Side-chain replacements in a nanobody against an EthD domain-containing protein

The target was a bacterial EthD domain-containing protein: MNLIVLYPQPENVEKFESDYSTHKKLLHDKMNIPMDQKPYTITKFLSGPNGKPQYFQMFTMPFNSAEELEKALSSPAMQEVAADANRISSGGAPTILIGKSS

The starting nanobody, numbered sequentially along its chain, was: QVQLQESGGGLVQPGGSLRLSCIASGRTSSIYSIGWFRQVPGKERTFVSGIRWSGGNTYYVNSVKGRFTISRDRAKNTVYLQMNSLKPEDTAVYYCAASTRTRLFGYWGQGTQVTVSS

Modelled complex:
């Protein structure tokens, strides 16, 4: 099971990258992830034949089960992480998706 | 679509109390959580407190723990922020915002002013 967060194109890429670095530290703190571990991937979308894509960046974090994902998503501290994700996303509110890899 | 309307702001002395309300309308069944944010002129909005719509899990930033209480009345589609022991540092425009299952805090109210001064 994958938790996916999509960020629209930011107003300023350099500011977003700086803010996202701080956001990752907050994520590690609130989800009790050691700073030397990254149990997630970050994908930056490239321009295609039609120019810039709708989204700038995708965050993907796998979970062992739907139950573990829901437990993490429901935690009280995750509310602060969600608020910070919104704060840094100058291009608009981030989209959150839940998916299953095959 | 979700619409939000804040009320309950005003002028209060240090040590006083206020209760803010946030009334949700529209597609309220899509609401996942509601949070309170505040903004001082010239600064970014900051998260204050949040509540899960289902289950009622609450969260508070450290600067308001023990002084502020968030609650909800699902029958009235309303979230409350009880603010006690108010300090001048709590002076701001207070906003409520809603997350849905696909948008992180994508819907916002217009704000209500809270002023704490002697």
């Amino acid at each position: 099971m994958n938790l996916i967060v999509l960020y629209p194109q930011p107003e300023n890429v350099e500011k977003f990258e700086s803010d996202y670095s701080t956001h990752k530290k907050l994520l590690h703190d609130k989800m009790n992830i050691p700073m030397d571990q990254k149990p997630y991937t970050i994908t930056k979308f490239l321009s295609g034949p039609n120019g810039k894509p709708q989204y700038f960046q995708m965050f993907t974090m796998p979970f062992n089960s739907a139950e573990e994902l829901e437990k993490a998503l429901s935690s009280p501290a995750m509310q602060e992480v969600a608020a910070d994700a919104n704060r840094i996303s100058s291009g608009g509110a981030p989209t959150i998706l839940i998916g299953k890899s095959s | 679509q979700v619409q939000l309307q804040e009320s309950g702001g005003g002028l209060v002395q240090p040590g006083g109390s206020l209760r803010l309300s946030c009334i949700a309308s529209g597609r309220t069944s899509s609401i996942y959580s509601i949070g309170w944010f505040r903004q001082v002129p010239g600064k970014e909005r900051t998260f204050v407190s949040g509540i899960r719509w289902s289950g009622g899990n609450t969260y508070y930033v450290n600067s308001v723990k023990g002084r502020f209480t968030i609650s909800r009345d699902r029958a009235k589609n309303t979230v409350y922020l009880q603010m006690n022991s108010l300090k001048p540092e709590d002076t701001a425009v207070y906003y409520c915002a809603a997350s849905t299952r696909t948008r992180l805090f994508g819907y916002w109210g217009q704000g209500t002013q809270v002023t704490v001064s002697s």

Every structure and outcome here came from computation rather than from measurement.

With R101I + T102R in the binder's CDR3, predicted binding fell sharply. R101 had only grazed the target's I96, while T102 had made a backbone-to-backbone hydrogen bond with that strand residue. The variant could not be placed reliably on the target, so its contacts offered no explanation, and neither replacement could be blamed alone. The starting sequence remained the working design.

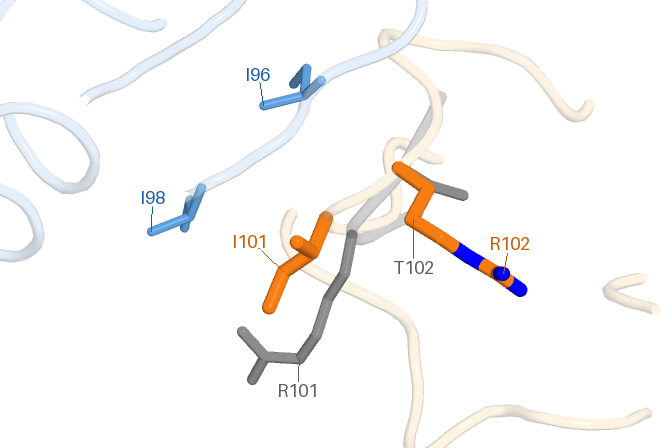
R101I + T102R near target I96 and I98, with old side chains in gray, new ones in orange and target residues in blue. Each close-up shows one of several predicted models, with close polar atoms joined by dashes; a bond that most other predictions lack is treated as absent in the text.

For the L104N design, also in CDR3, binding was expected to be weaker than the working design's. The leucine had nestled against target A82, P94 and I96, with its backbone hydrogen-bonded to N86 and P94. Asparagine kept all of this and added a hydrogen bond to the backbone of A82. Presumably the new bond did not repay the cost of putting a polar amide among hydrophobic neighbors.

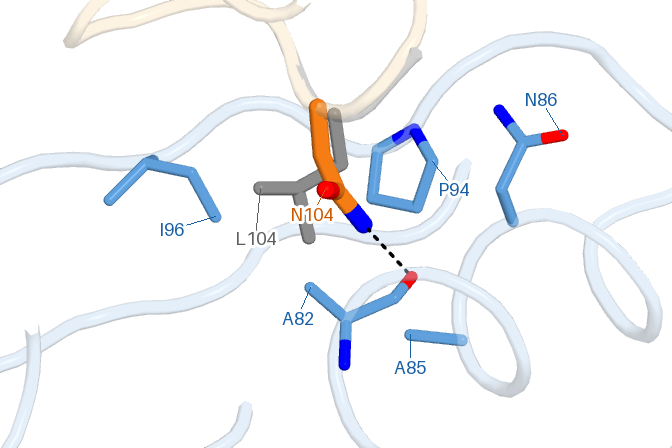
L104N among target A82, A85, N86, P94 and I96.

When we introduced T58V + Y59L in CDR2, we saw much looser predicted binding. T58 had been marginal to the interface, but Y59 had hydrogen-bonded to target K30 and E80 and lain across the helical residues P76, A77, Q79 and E80. That made the tyrosine the likelier suspect, although the paired change yielded no dependable complex to inspect.

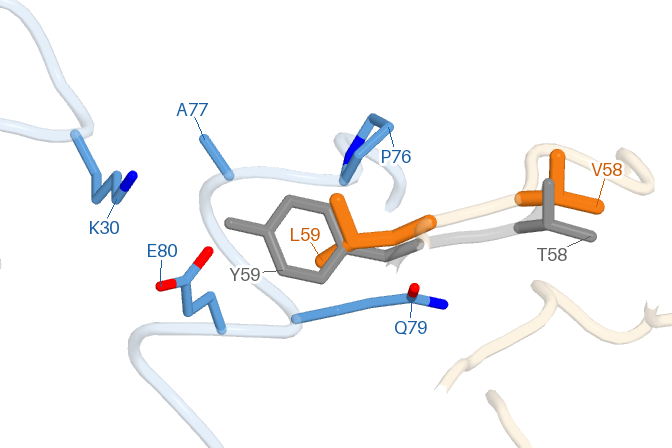
T58V + Y59L beside target K30, P76, A77, Q79 and E80.

With G106L in place, computed binding dropped steeply. This CDR3 glycine had just brushed A93, in a target loop, and the leucine variant found no convincing position on the target. So faint an original contact did not explain so large a loss.

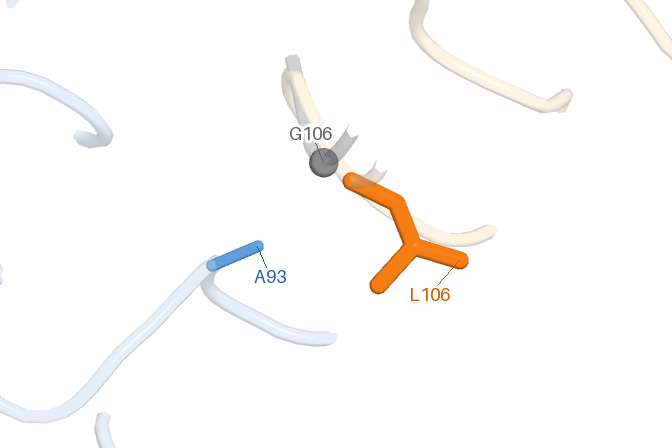
G106L next to target A93.

For the Y32P design, we expected far weaker binding than the working design's. The tyrosine, in CDR1, had lightly touched target E70, L73 and S74, and proline made no lasting contact. Proline restricts the backbone and cannot donate a backbone hydrogen bond, so a disturbed loop may have mattered more than those light touches.

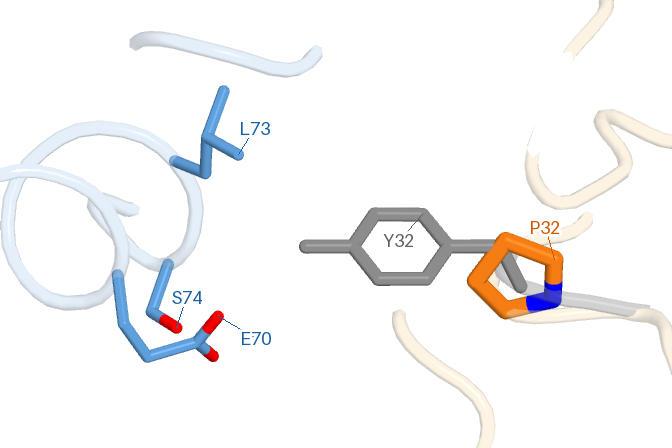
Y32P near target E70, L73 and S74.

Introducing G50D in CDR2 gave much looser predicted binding. The glycine had sat at the edge of contact with target Q79, and the aspartate variant had no trustworthy bound arrangement. There may have been little room for a side chain there, especially a charged one that needs water or a polar partner.

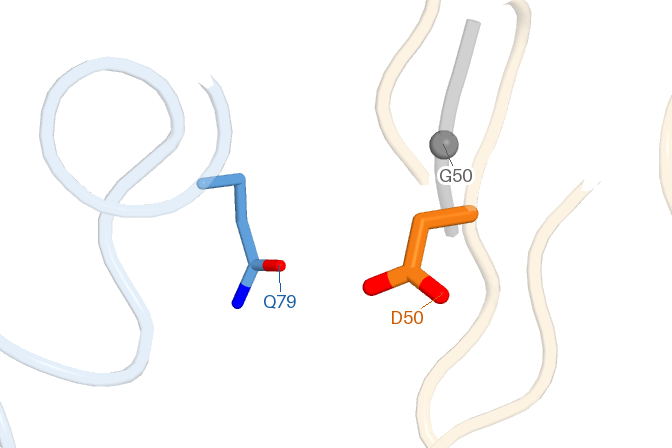
G50D beside target Q79.

With I51Y + Y59V in CDR2, predicted binding stayed level. Position 51 kept its backbone hydrogen bond to target Q79, which needs no particular side chain. Valine at 59 still rested against P76, Q79 and E80, but lost the tyrosine's hydrogen bonds and its contact with A77, while the binder's framework F47 lost touch with Q79. Y51 may have compensated, though the contacts did not show how. The pair was not carried forward.

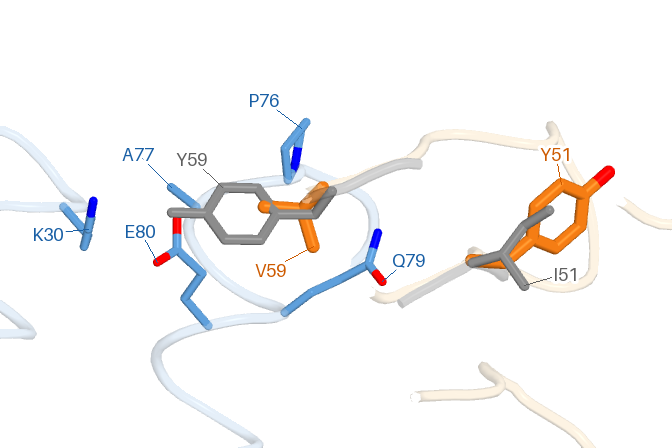
I51Y + Y59V with target K30, P76, A77, Q79 and E80.

For the N57S design, binding was expected to be stronger than the working design's. This CDR2 asparagine had hydrogen-bonded to the backbone of target S74 and, through its own backbone, to Q79. Serine kept only the bond to Q79. The contacts therefore did not explain the gain, although a smaller side chain may have settled more easily against the helix. N57S became part of the working design.

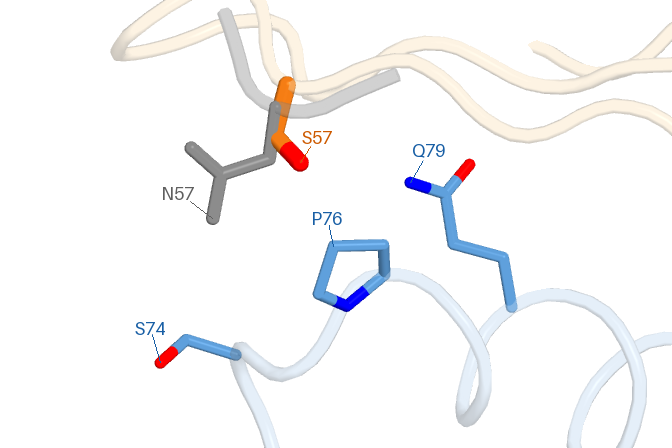
N57S near target S74, P76 and Q79.

When we introduced R103K in CDR3, we saw tighter predicted binding. The arginine had hydrogen-bonded to target T95 in the starting complex, but in the working design it only skimmed A93 through I96. Lysine made a hydrogen bond to T95. It kept the positive charge, and its smaller tip may have fitted better beside the strand. R103K was kept alongside N57S.

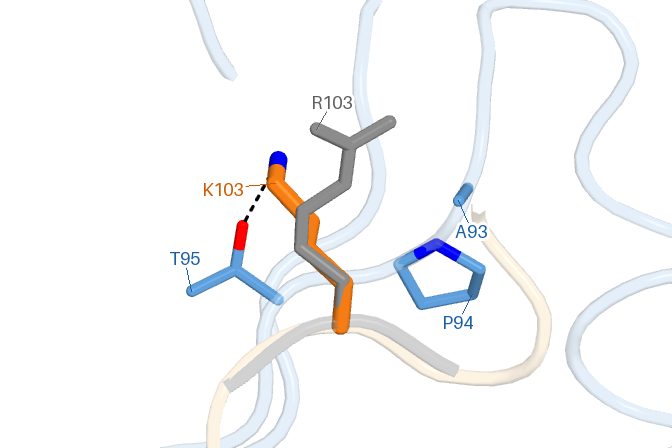
R103K beside target A93, P94 and T95.

With T102V in place, computed binding held steady. Valine has much the same shape as threonine, and the backbone hydrogen bond with target I96 survived, suggesting that the hydroxyl was dispensable. The binder's neighboring R101 lost a salt bridge that it made with target E70 in the working design, at no evident net cost. The threonine stayed.

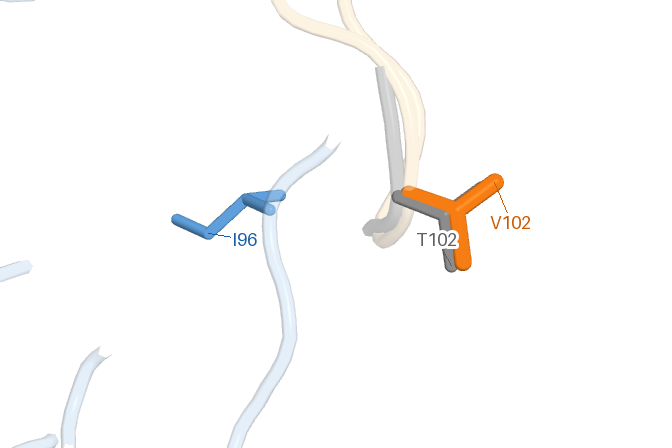
T102V next to target I96.

For the R52I design, we expected binding on par with the working design's. This CDR2 arginine had formed a salt bridge with target E70 and leaned against S74, whereas isoleucine touched Q79 instead. Either the new contact offset the loss or the salt bridge had been worth little, as is common where water competes for the charges. R52 was retained.

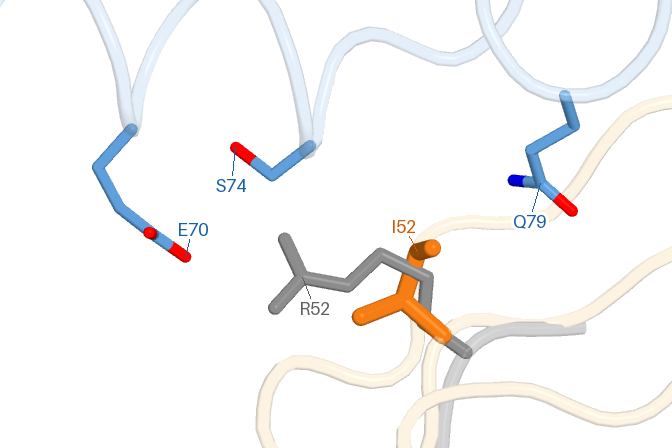
R52I with target E70, S74 and Q79.

Introducing G55S + S57D in CDR2 left predicted binding about where it was. Position 55 made no persistent contact with the target as either residue, and aspartate at 57 kept the backbone hydrogen bond to target Q79. Asparagine, serine and aspartate had thus all preserved that bond, as suits an interaction made by the main chain. Neither replacement was adopted.

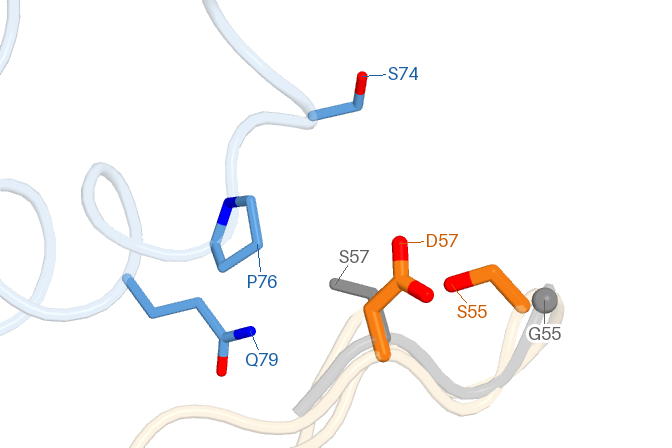
G55S + S57D near target S74, P76 and Q79.

With Y59L alone, predicted binding fell a long way. Leucine still met target P76, Q79 and E80, but it no longer reached A77 and could not hydrogen-bond to K30 or E80. The damage spread within the binder: F47 lost contact with Q79 and E80, and S57 lost its bond to Q79. Valine had given up the same tyrosine hydrogen bonds without a net penalty, albeit alongside I51Y in an earlier design, so this wider loosening may have been the difference.

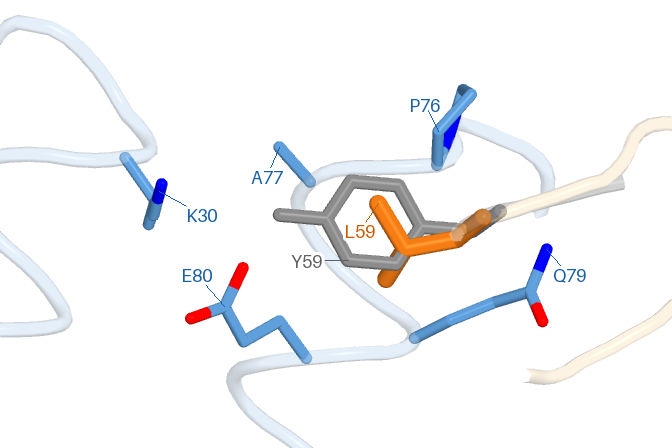
Y59L beside target K30, P76, A77, Q79 and E80.

For the Y59R design, binding was expected to be far weaker than the working design's. Of the tyrosine's contacts, arginine retained only a glancing touch on target P76, and it formed no salt bridge with E80. In the binder's framework, E44 lost its salt bridge to target K15 and F47 parted from Q79. A flexible, charged chain appeared to be a poor substitute for a flat ring against this helix.

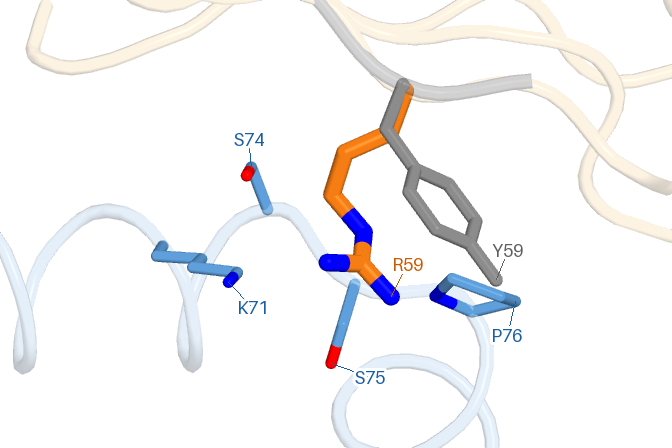
Y59R near target K71, S74, S75 and P76, with the previous binder laid onto the variant's pose.

When we introduced R101S + F105W in CDR3, we saw much looser predicted binding. R101 had paired with target E70, and F105 had pressed against A82, A83 and N86, with a backbone hydrogen bond to N86. No reliable complex emerged for the variant. Since the E70 salt bridge had been lost harmlessly before, crowding by the larger tryptophan was a plausible cause, but the pair did not isolate it.

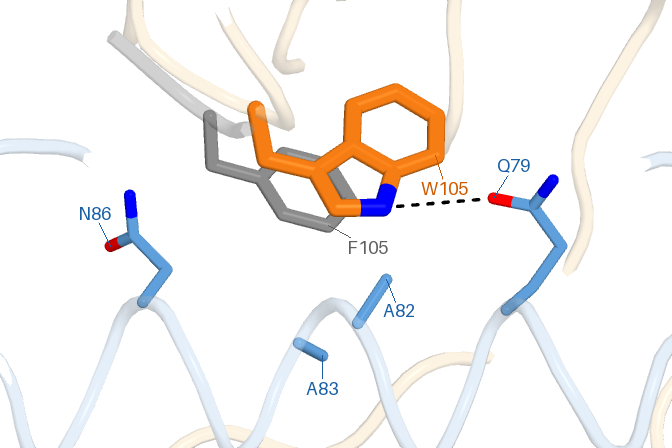
F105W against target Q79, A82, A83 and N86.

With L104I + G106R in CDR3, predicted binding rose. Isoleucine preserved the leucine's contacts with target A82, P94 and I96, along with the backbone hydrogen bonds to N86 and P94. Arginine lay against A93, which glycine had scarcely reached. Either replacement, or both, could have supplied the gain. Given the earlier loss with leucine at 106, bulk alone was probably not the reason; arginine can offer its hydrocarbon stem while leaving its charge in water. Both replacements entered the working design.

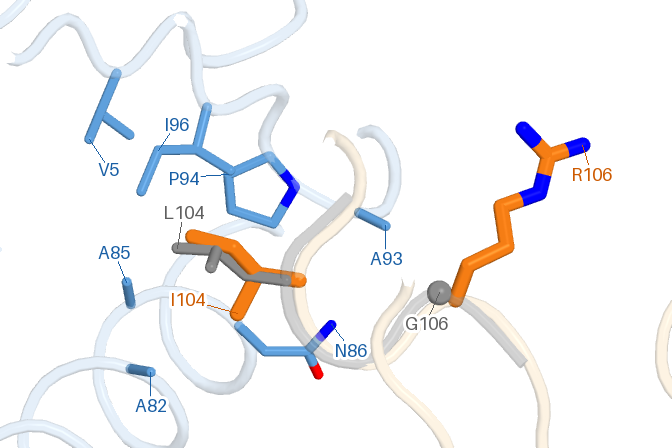
L104I + G106R among target V5, A82, A85, N86, A93, P94 and I96.

For the R101K + F105V design, we expected much weaker binding than the working design's. R101 had by then been only in light contact with target I96, while F105 still covered A82, A83 and N86. The variant's placement was too uncertain to read contacts from. Lysine conserved the charge, so shrinking the ring to valine seemed the likelier cause, though again the two replacements were not separated.

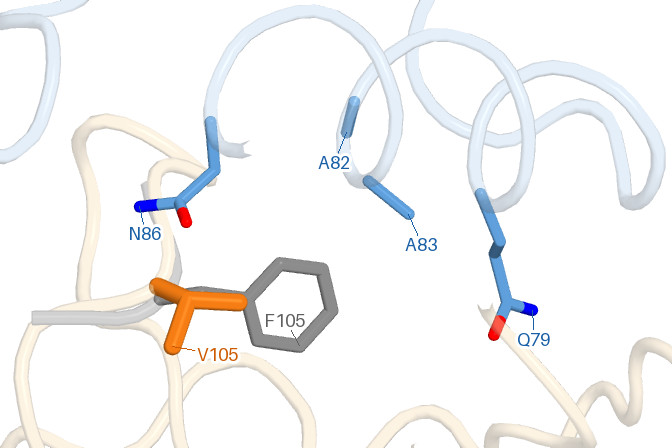
F105V near target Q79, A82, A83 and N86, with the variant laid onto the earlier design's pose.

Introducing Y59H gave far looser predicted binding, with no credible bound arrangement. Histidine offered a ring and hydrogen-bonding groups, but it is shorter and more polar than tyrosine. It may have been unable either to span the distance to target K30 and E80 or to make a good nonpolar contact around P76. The tyrosine stayed.

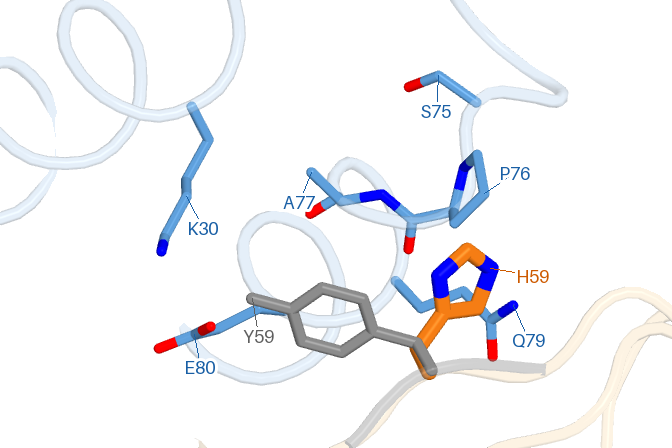
Y59H near target K30, S75, P76, A77, Q79 and E80, with the variant laid onto the earlier design's pose.

The best design overall carried N57S + R103K + L104I + G106R. It had a confidently modelled interface and was predicted to bind far better than the starting nanobody. Its sequence was: QVQLQESGGGLVQPGGSLRLSCIASGRTSSIYSIGWFRQVPGKERTFVSGIRWSGGSTYYVNSVKGRFTISRDRAKNTVYLQMNSLKPEDTAVYYCAASTRTKIFRYWGQGTQVTVSS

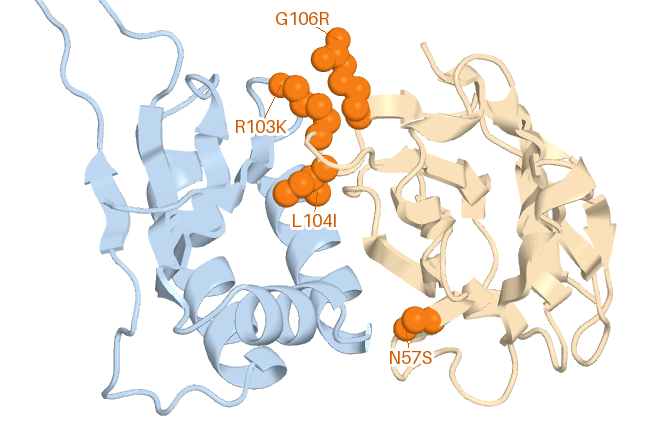
The whole final complex, with the target in pale blue, the binder in pale orange and the side chains that differ from the start as orange spheres.

Taken together, the predictions favored a binder that held both the target's helical surface from P76 to R87 and the loop and strand from A93 to I96. On the helical side, they favored tyrosine at binder position 59, lying over target P76 to E80 and hydrogen-bonding to K30 and E80, and a small serine at 57, whose backbone joined that of binder I51 in bonding to target Q79. The framework took part too, though it was never varied: binder F37 and F47 met target A83, and binder E44 paired with target K15 and R87.

In CDR3, the predictions favored a backbone able to hydrogen-bond with target N86, P94 and I96. The preferred side chains were threonine or valine at 102, lysine at 103 for target T95, a branched hydrophobic residue at 104 and phenylalanine at 105 against target A82 and A83. Arginine at 106 was favored in combination with I104. Salt bridges to target E70 appeared optional.

The predictions argued against asparagine at binder position 104, leucine at 106, proline at 32, aspartate at 50, and leucine, arginine or histidine at 59, where valine was tolerated in its pairing with I51Y. They also disfavored changing R101 together with T102 or F105, although which member of each pair did the harm remained unresolved.